# Mutating a minibinder against a Bacillota N-acetyltransferase

The target was an N-acetyltransferase from Bacillota.

Target sequence: MLSINDLPGYEQVPREHRDYQIDWLHPDDIEQIVALETGFFPEPLTITKLTQLIQEPHTCYIVVRDGKQVIGYIGFQYFLAAAHTISMAVHAGYRREALATVIQKTADAVAKKHGARWFTGEVRVSNEPQLRFLRGLGWHEIGRCENFFKNGEDAIVVWNWL

Starting binder sequence: KIDLSDSTLEFLLRLAKHVEVLAKKDPSKPDGPDFREELKEFAEAIRELAKKNERGRKVLKLIQKALGLDVEVV

In silico complex, binder last:
């Protein structure tokens, strides 16, 4: 696994967040990530699924740690010109927008190095904080998928050029 | 050559749903740049996969439908 200093675009990380460790996901992070997933999402990833995902080709998980604590992460897949968010979250006890910006910009750089030219995802219509965050980064809301999530909630489809 | 795992294919099927959303987009609410060229390039890039993979053919058809292209899948 590469260190954060080997990630493309590391120097683009805002200086106030360089005291945290940004790294590839290690298996030791899995339980903390699942705990964060469970706290934020109605349909969280399980330990079994996340363990499988980190072994898949074209799948990337980036974590941010404060000491041993995982304080944020993003998982995404990339294929040809496309990248697609699996999930992301920031620990409630931290400055969410600034840390989420670091996490998203790091993922953008990694995806771009793999050949991606755009990044997309699905956001629950009820998740206004995430929608506002992405709009602040210049992402486009390109449409709505009805009944996209298992509980019947619609998704807003989001898109950004890299 | 593109090697598909089940995870990658699930991702590609989600992209096909995004394309379907674009096809239903309200033309009275323009909201930025044209995504069509990116989707055309993406469809062309997966054409070789569609020749060898049933799930790749499904993705290609959905993207082509959303773009209004009637391109035959080999």
């Amino acid at each position: 696994m590469l260190s954060i200093n080997d990630l493309p675009g590391y120097e683009q990380v805002p200086r106030e967040h360089r005291d945290y460790q940004i790294d590839w996901l290690h298996p030791d992070d899995i339980e903390q990530i699942v705990a964060l997933e469970t706290g934020f999402f109605p349909e969280p990833l399980t330990i079994t699924k996340l363990t499988q995902l980190i072994q898949e080709p074209h799948t990337c998980y980036i974590v941010v740690r404060d000491g041993k604590q995982v304080i944020g992460y993003i998982g995404f897949q990339y294929f040809l010109a496309a990248a697609h968010t699996i999930s992301m979250a920031v620990h409630a006890g931290y400055r969410r927008e600034a840390l989420a910006t670091v996490i998203q910009k790091t993922a953008d750089a990694v995806a771009k190095k793999h050949g991606a030219r755009w990044f997309t995802g699905e956001v629950r219509v009820s998740n206004e904080p995430q929608l506002r965050f992405l709009r602040g980064l210049g992402w486009h809301e390109i449409g709505r998928c009805e009944n996209f999530f298992k509980n019947g909630e619609d998704a807003i489809v989001v898109w950004n050029w890299l | 050559k593109i090697d598909l795992s089940d995870s990658t294919l699930e991702f590609l099927l989600r992209l096909a749903k995004h394309v379907e959303v674009l096809a239903k987009k309200d033309p009275s609410k323009p909201d930025g740049p044209d995504f069509r060229e990116e989707l055309k390039e993406f469809a062309e890039a997966i054409r070789e996969l569609a020749k060898k993979n049933e799930r790749g053919r499904k993705v290609l058809k959905l993207i082509q439908k959303a773009l209004g292209l009637d391109v035959e899948v080999v």

All structures and outcomes here come from computer prediction, and none was measured in an assay.

## Round 1: F11Y/L12N/E38Q

F11Y/L12N/E38Q ranked worse than the starting binder and yielded no reliable model of the complex. Binder F11 had rested against target Q77, Y78, F79, A82 and H84, L12 against target F79, and E38 against target W118 and W161. Added polarity beside F79 may have been costly, but the mutations were not separated.

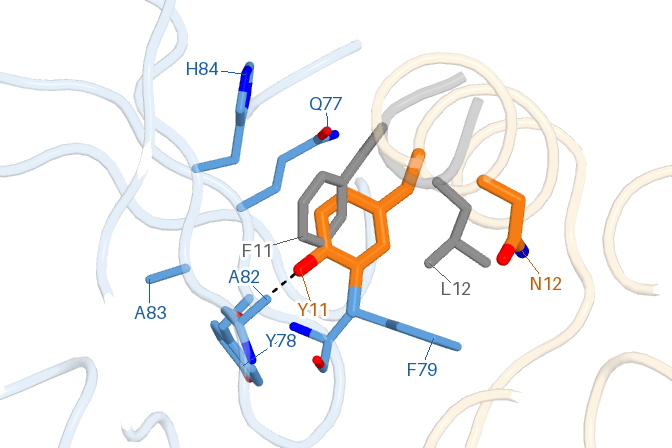
F11Y and L12N near target Q77, Y78, F79 and H84, with old side chains gray, new ones orange and target residues blue. Throughout, dashed lines are the polar contacts of just the one model drawn; only those that persist from model to model count as bonds in the text.

## Round 2: L12R

L12R alone came out behind in the prediction, again without a dependable pose. Since asparagine had also been part of a losing design, binder position 12, in the first helix, probably needed a nonpolar side chain against target F79.

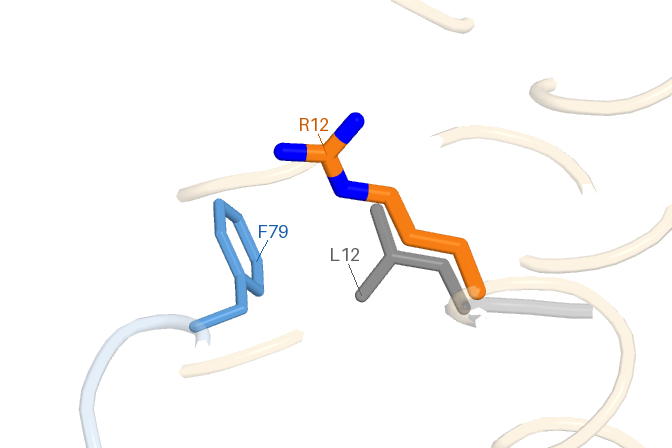
L12R beside target F79.

## Round 3: H18N/V19I/K25N

H18N/V19I/K25N was predicted to improve binding and became the parent sequence. Binder N18 kept histidine's hydrogen bond to target E122 and added one to T120. Binder positions 19 and 25 had lacked steady contacts; now I19 reached target W118, and N25 hydrogen-bonded to the backbone of target I142. Any of these first-helix changes could have contributed.

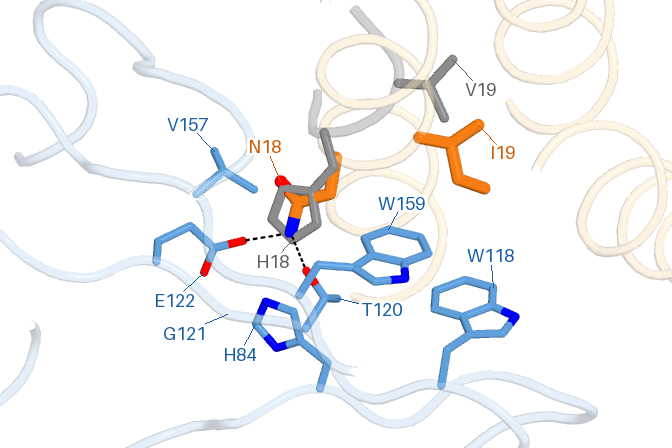
H18N and V19I near target W118, T120, E122 and V157.

## Round 4: F11S/F35I/F42W

F11S/F35I/F42W ranked far worse than the parent sequence, and the binder could not be placed with confidence. All three binder phenylalanines had touched the target: F11 around Q77 and H84, F35 at W161, and F42 at L80, A81, A82 and W118. Serine may have left a gap, or tryptophan may have crowded its site.

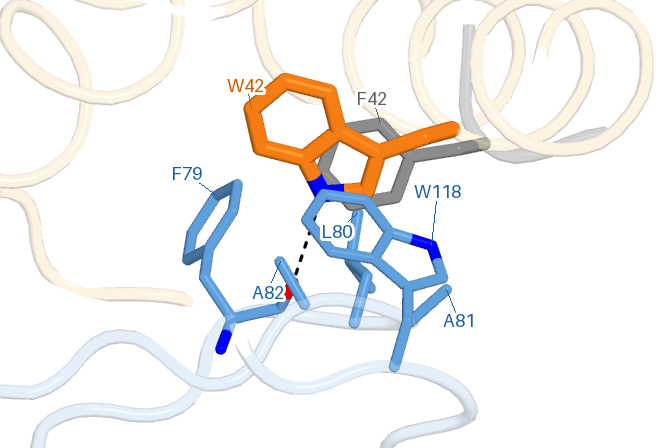
F42W among target F79, L80, A81, A82 and W118.

## Round 5: F11M

F11M left the ranking about unchanged and was not kept. Methionine covered the same target residues as phenylalanine, Q77, Y78, F79 and H84, suggesting that a flexible nonpolar chain could stand in for the ring.

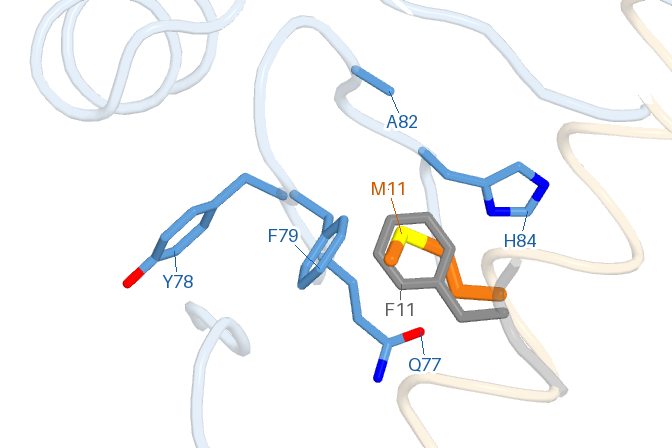
F11M against target Q77, Y78, F79 and H84.

## Round 6: R14S/E38Q/I46W

R14S/E38Q/I46W was expected to reduce affinity. Binder R14 had lain against target H84 and F148 and formed a salt bridge with E122, all of which serine scarcely reached. In the second helix, Q38 traded a salt bridge with target R117 for a hydrogen bond, while W46 still touched target F79. Losing the charge pairs was a plausible cause.

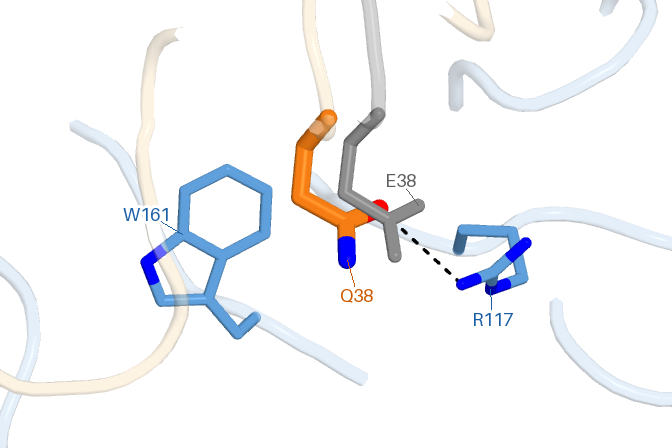
E38Q beside target R117 and W161.

## Round 7: F35L

F35L ranked worse. Leucine, in the binder's second helix, kept the contact with target W161 and added W159, so local contacts did not explain the result. Elsewhere, binder L15, N18 and I19 lost touch with target H84, T120 and W118 respectively, hinting at a shift of the first helix.

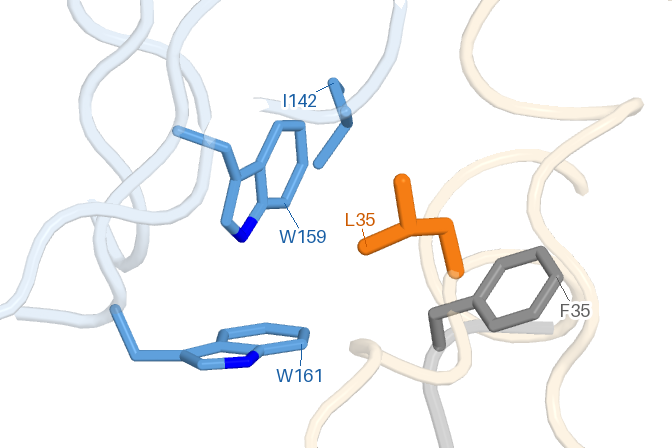
F35L near target I142, W159 and W161.

## Round 8: S7K/T8I/N18H

S7K/T8I/N18H was predicted to destabilize the complex. Binder K7 lost serine's hydrogen bond to target Q77 and brought a positive charge near target K49. Binder I8 added target H58 to its F79 contact, and H18 bonded to target E122 but no longer to T120. Repulsion or the lost bonds may have been responsible.

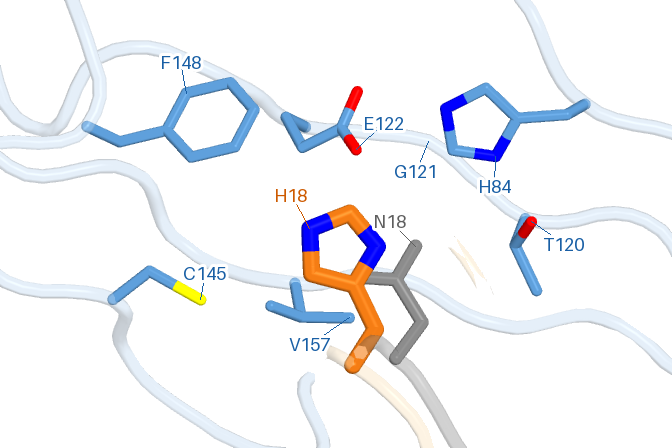
N18H near target H84, T120, E122 and V157.

## Round 9: K1L/D3W/N18Q

K1L/D3W/N18Q came out far behind in the prediction, with no trustworthy pose. In the binder's opening loop, K1 had only grazed target H58, and D3 had touched target P57. Glutamine's extra length may have disrupted binder N18's bonds to target T120 and E122, though the loop mutations could also have mattered.

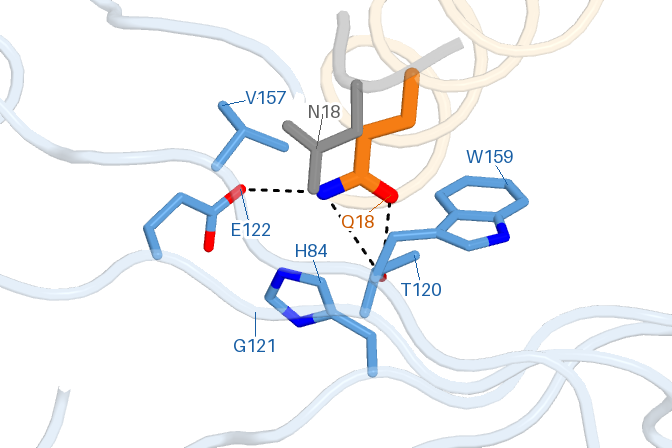
N18Q near target T120, E122 and V157.

## Round 10: L15V

L15V ranked better and was carried forward. Binder L15, in the first helix, had contacted target A82, H84 and W118, whereas valine touched only A82. Binder L4 also replaced I2 against target F79. The shorter side chain perhaps let the helix settle more comfortably.

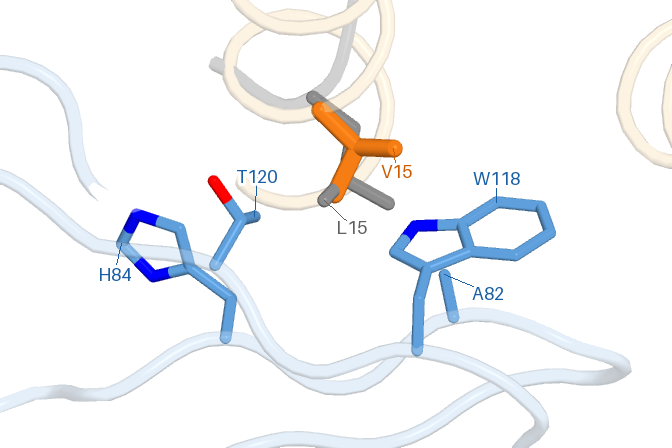
L15V near target A82, H84 and W118.

## Round 11: R14H/V21A/L49M

R14H/V21A/L49M was predicted to impair binding severely. Binder H14 stayed against target H84 and F148 and hydrogen-bonded to E122, and M49 still met target F79. Binder A21, however, largely withdrew from target I142, G143 and V157, which valine had covered. That lost nonpolar contact was a likely contributor, though it was never tested alone.

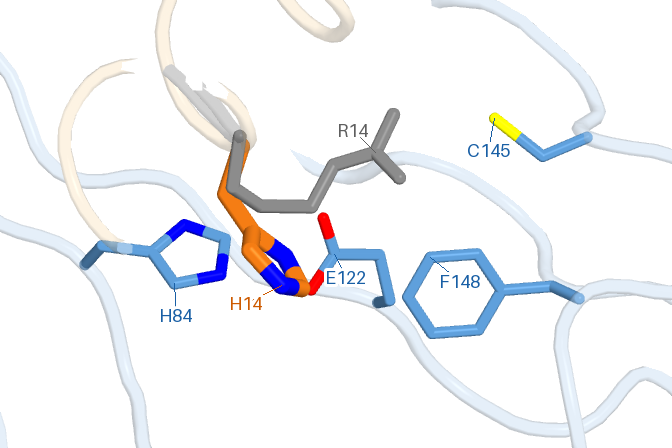
R14H near target H84, E122 and F148.

## Round 12: N18H

N18H on its own ranked worse than the parent sequence. Histidine kept the hydrogen bonds to target T120 and E122 and even added contacts with G121 and W159, so the contacts offered no explanation. Considering the glutamine design too, this site may have suited a compact polar side chain best.

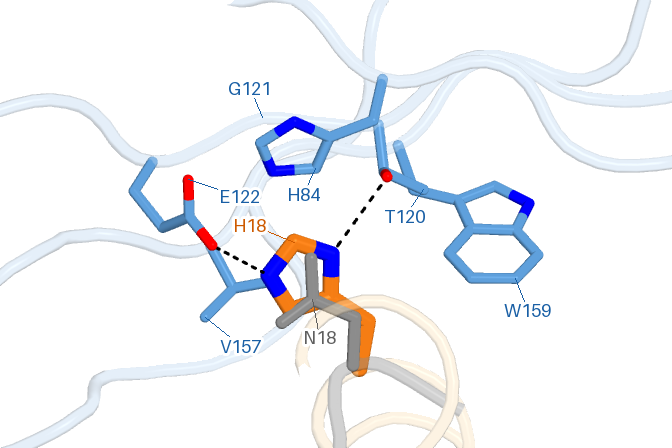
N18H among target T120, G121, E122, V157 and W159.

## Round 13: F11M

F11M was predicted to stabilize the complex this time and joined the parent sequence. Methionine retained phenylalanine's contacts and extended to target A82 and A83. The binder differed from that of round 5 only by L15V, one helical turn away, so the smaller valine may have made room for methionine.

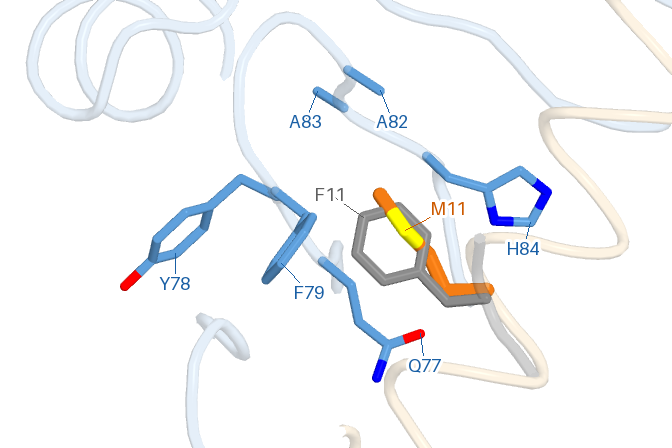
F11M against target Q77, Y78, F79, A82, A83 and H84.

## Round 14: D31E/F35R/L49I

D31E/F35R/L49I came out ahead in the prediction, and all three mutations were kept. Binder position 31, in a loop, had no lasting target contact before or after, and I49 touched target F79 as leucine had. Binder R35 stayed on target W161 despite approaching the like-charged R117, while binder L39 gained contact with W161. Arginine can lie favorably on a tryptophan ring, but the source of the gain remained unclear.

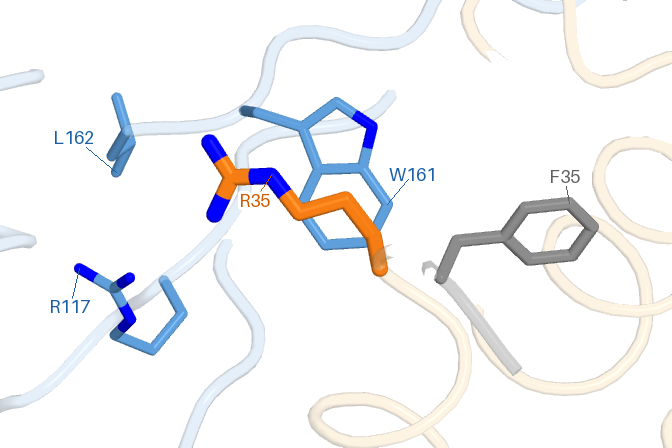
F35R near target R117, W161 and L162.

## Round 15: N25S/E38R/L39Q

N25S/E38R/L39Q ranked far worse. Binder S25 lost the hydrogen bond to the backbone of target I142. Binder R38 replaced the salt bridge to target R117 with a pairing of like charges, and Q39 gave up leucine's contacts with target W118, W159 and W161. Each change plausibly did harm.

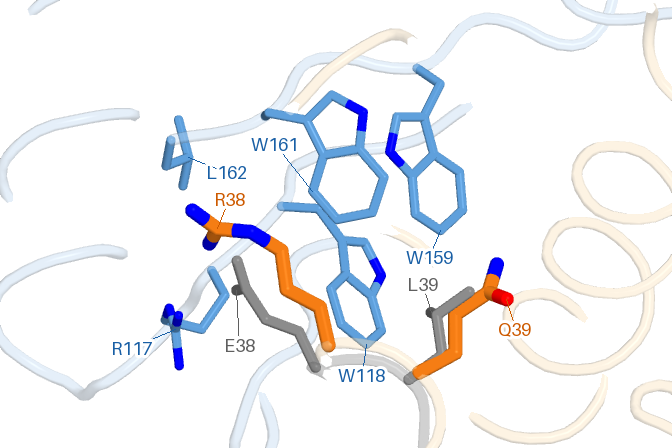
E38R and L39Q near target R117, W118, W159 and W161.

## Round 16: S7A

S7A made no clear difference in the prediction and was not adopted. Alanine, early in the binder's first helix, still touched target E56 and bonded to target Q77 through its backbone, so the serine hydroxyl appeared dispensable.

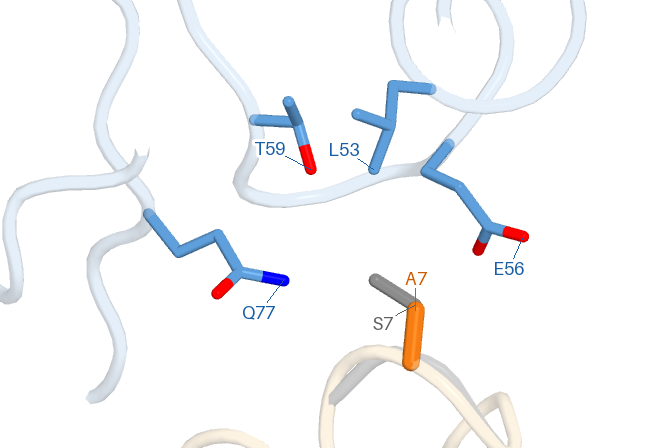
S7A near target E56 and Q77.

## Round 17: S5T/S7A/R14K

S5T/S7A/R14K ranked about level with the parent sequence, which stayed in place. Where binder S5 had only brushed target E56 and P57, threonine hydrogen-bonded to E56 and rested on P57. Binder A7 behaved as before, and K14 kept target H84 and F148 but lost E122. Another long, positive side chain thus seemed tolerable here.

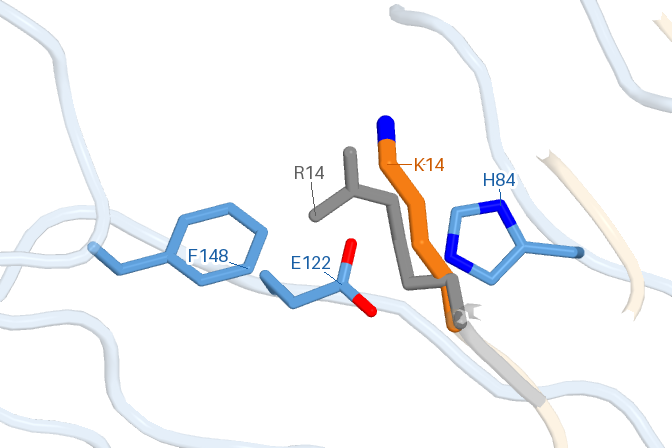
R14K near target H84, E122 and F148.

## Round 18: S5T/S7A/A45Q

S5T/S7A/A45Q was predicted to leave binding much the same and was set aside. Binder T5 again bonded to target E56, while A7 touched E56 without bonding to target Q77. In the second helix, Q45 met target L80 as alanine had, suggesting room for a larger side chain.

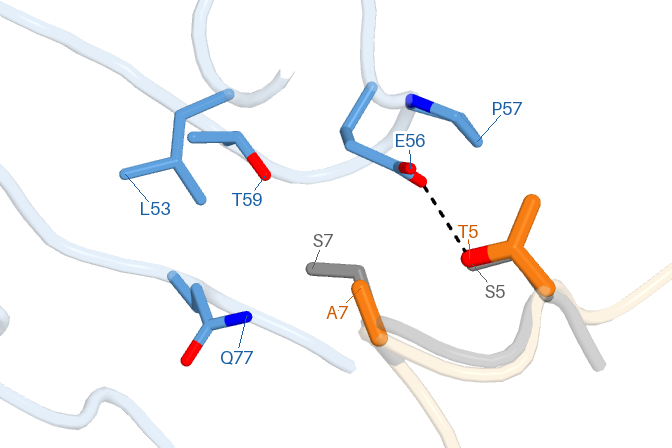
S5T and S7A near target E56, P57 and Q77.

## Round 19: S5T

S5T alone ranked about the same and was not retained. Its hydrogen bond to target E56 and contact with P57 brought no evident gain, perhaps because an exposed bond in a loop competes with water.

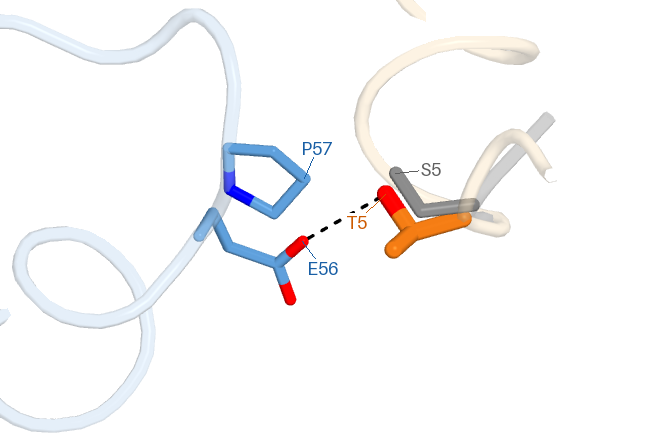
S5T beside target E56 and P57.

## The final design

The best design came from round 14 and carried F11M/L15V/H18N/V19I/K25N/D31E/F35R/L49I. It ranked far better than the starting binder, with a confidently predicted interface.

Final binder sequence: KIDLSDSTLEMLLRVAKNIEVLAKNDPSKPEGPDRREELKEFAEAIREIAKKNERGRKVLKLIQKALGLDVEVV

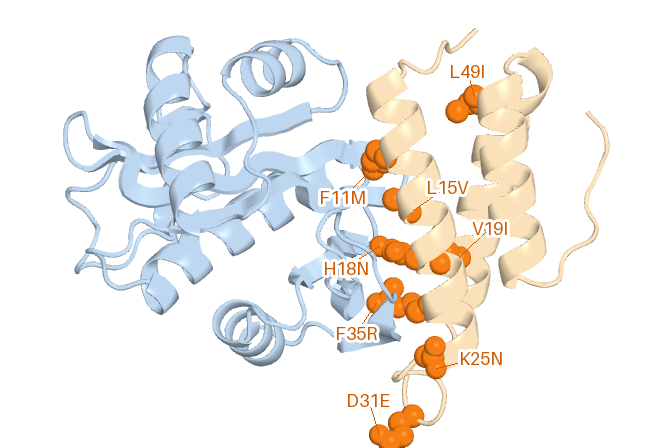
The whole final complex, with the target pale blue, the binder pale orange and side chains that differ from the start as orange spheres.

## What the predictions favor on this target

The predictions favored nonpolar cover for the target's Q77 to H84 stretch, especially binder L12 against target F79 and M11 paired with the small V15. Binder L4, T8, F42 and I49 completed that patch. Binder I19, V21, L22 and L39 covered a second nonpolar surface formed by target W118, I142, V157, W159 and W161.

Among polar contacts, the predictions favored a compact asparagine at binder position 18, bonding to target T120 and E122. The best design also had N25 at the target's I142 backbone, an acidic E38 facing target R117, and a long, positive R14 along target H84 and F148, although these were only tested in combinations. Binder positions 5 and 7 accepted small substitutions without benefit.

The clearest things to avoid were arginine at binder position 12, histidine at 18 and leucine at 35. Combined mutations also argued against shrinking positions 11, 14 or 21, making 39 polar, or placing a positive charge at 7 or 38. Extra contacts did not reliably raise the ranking, and a neutral mutation could be worth retrying once a neighbor had changed.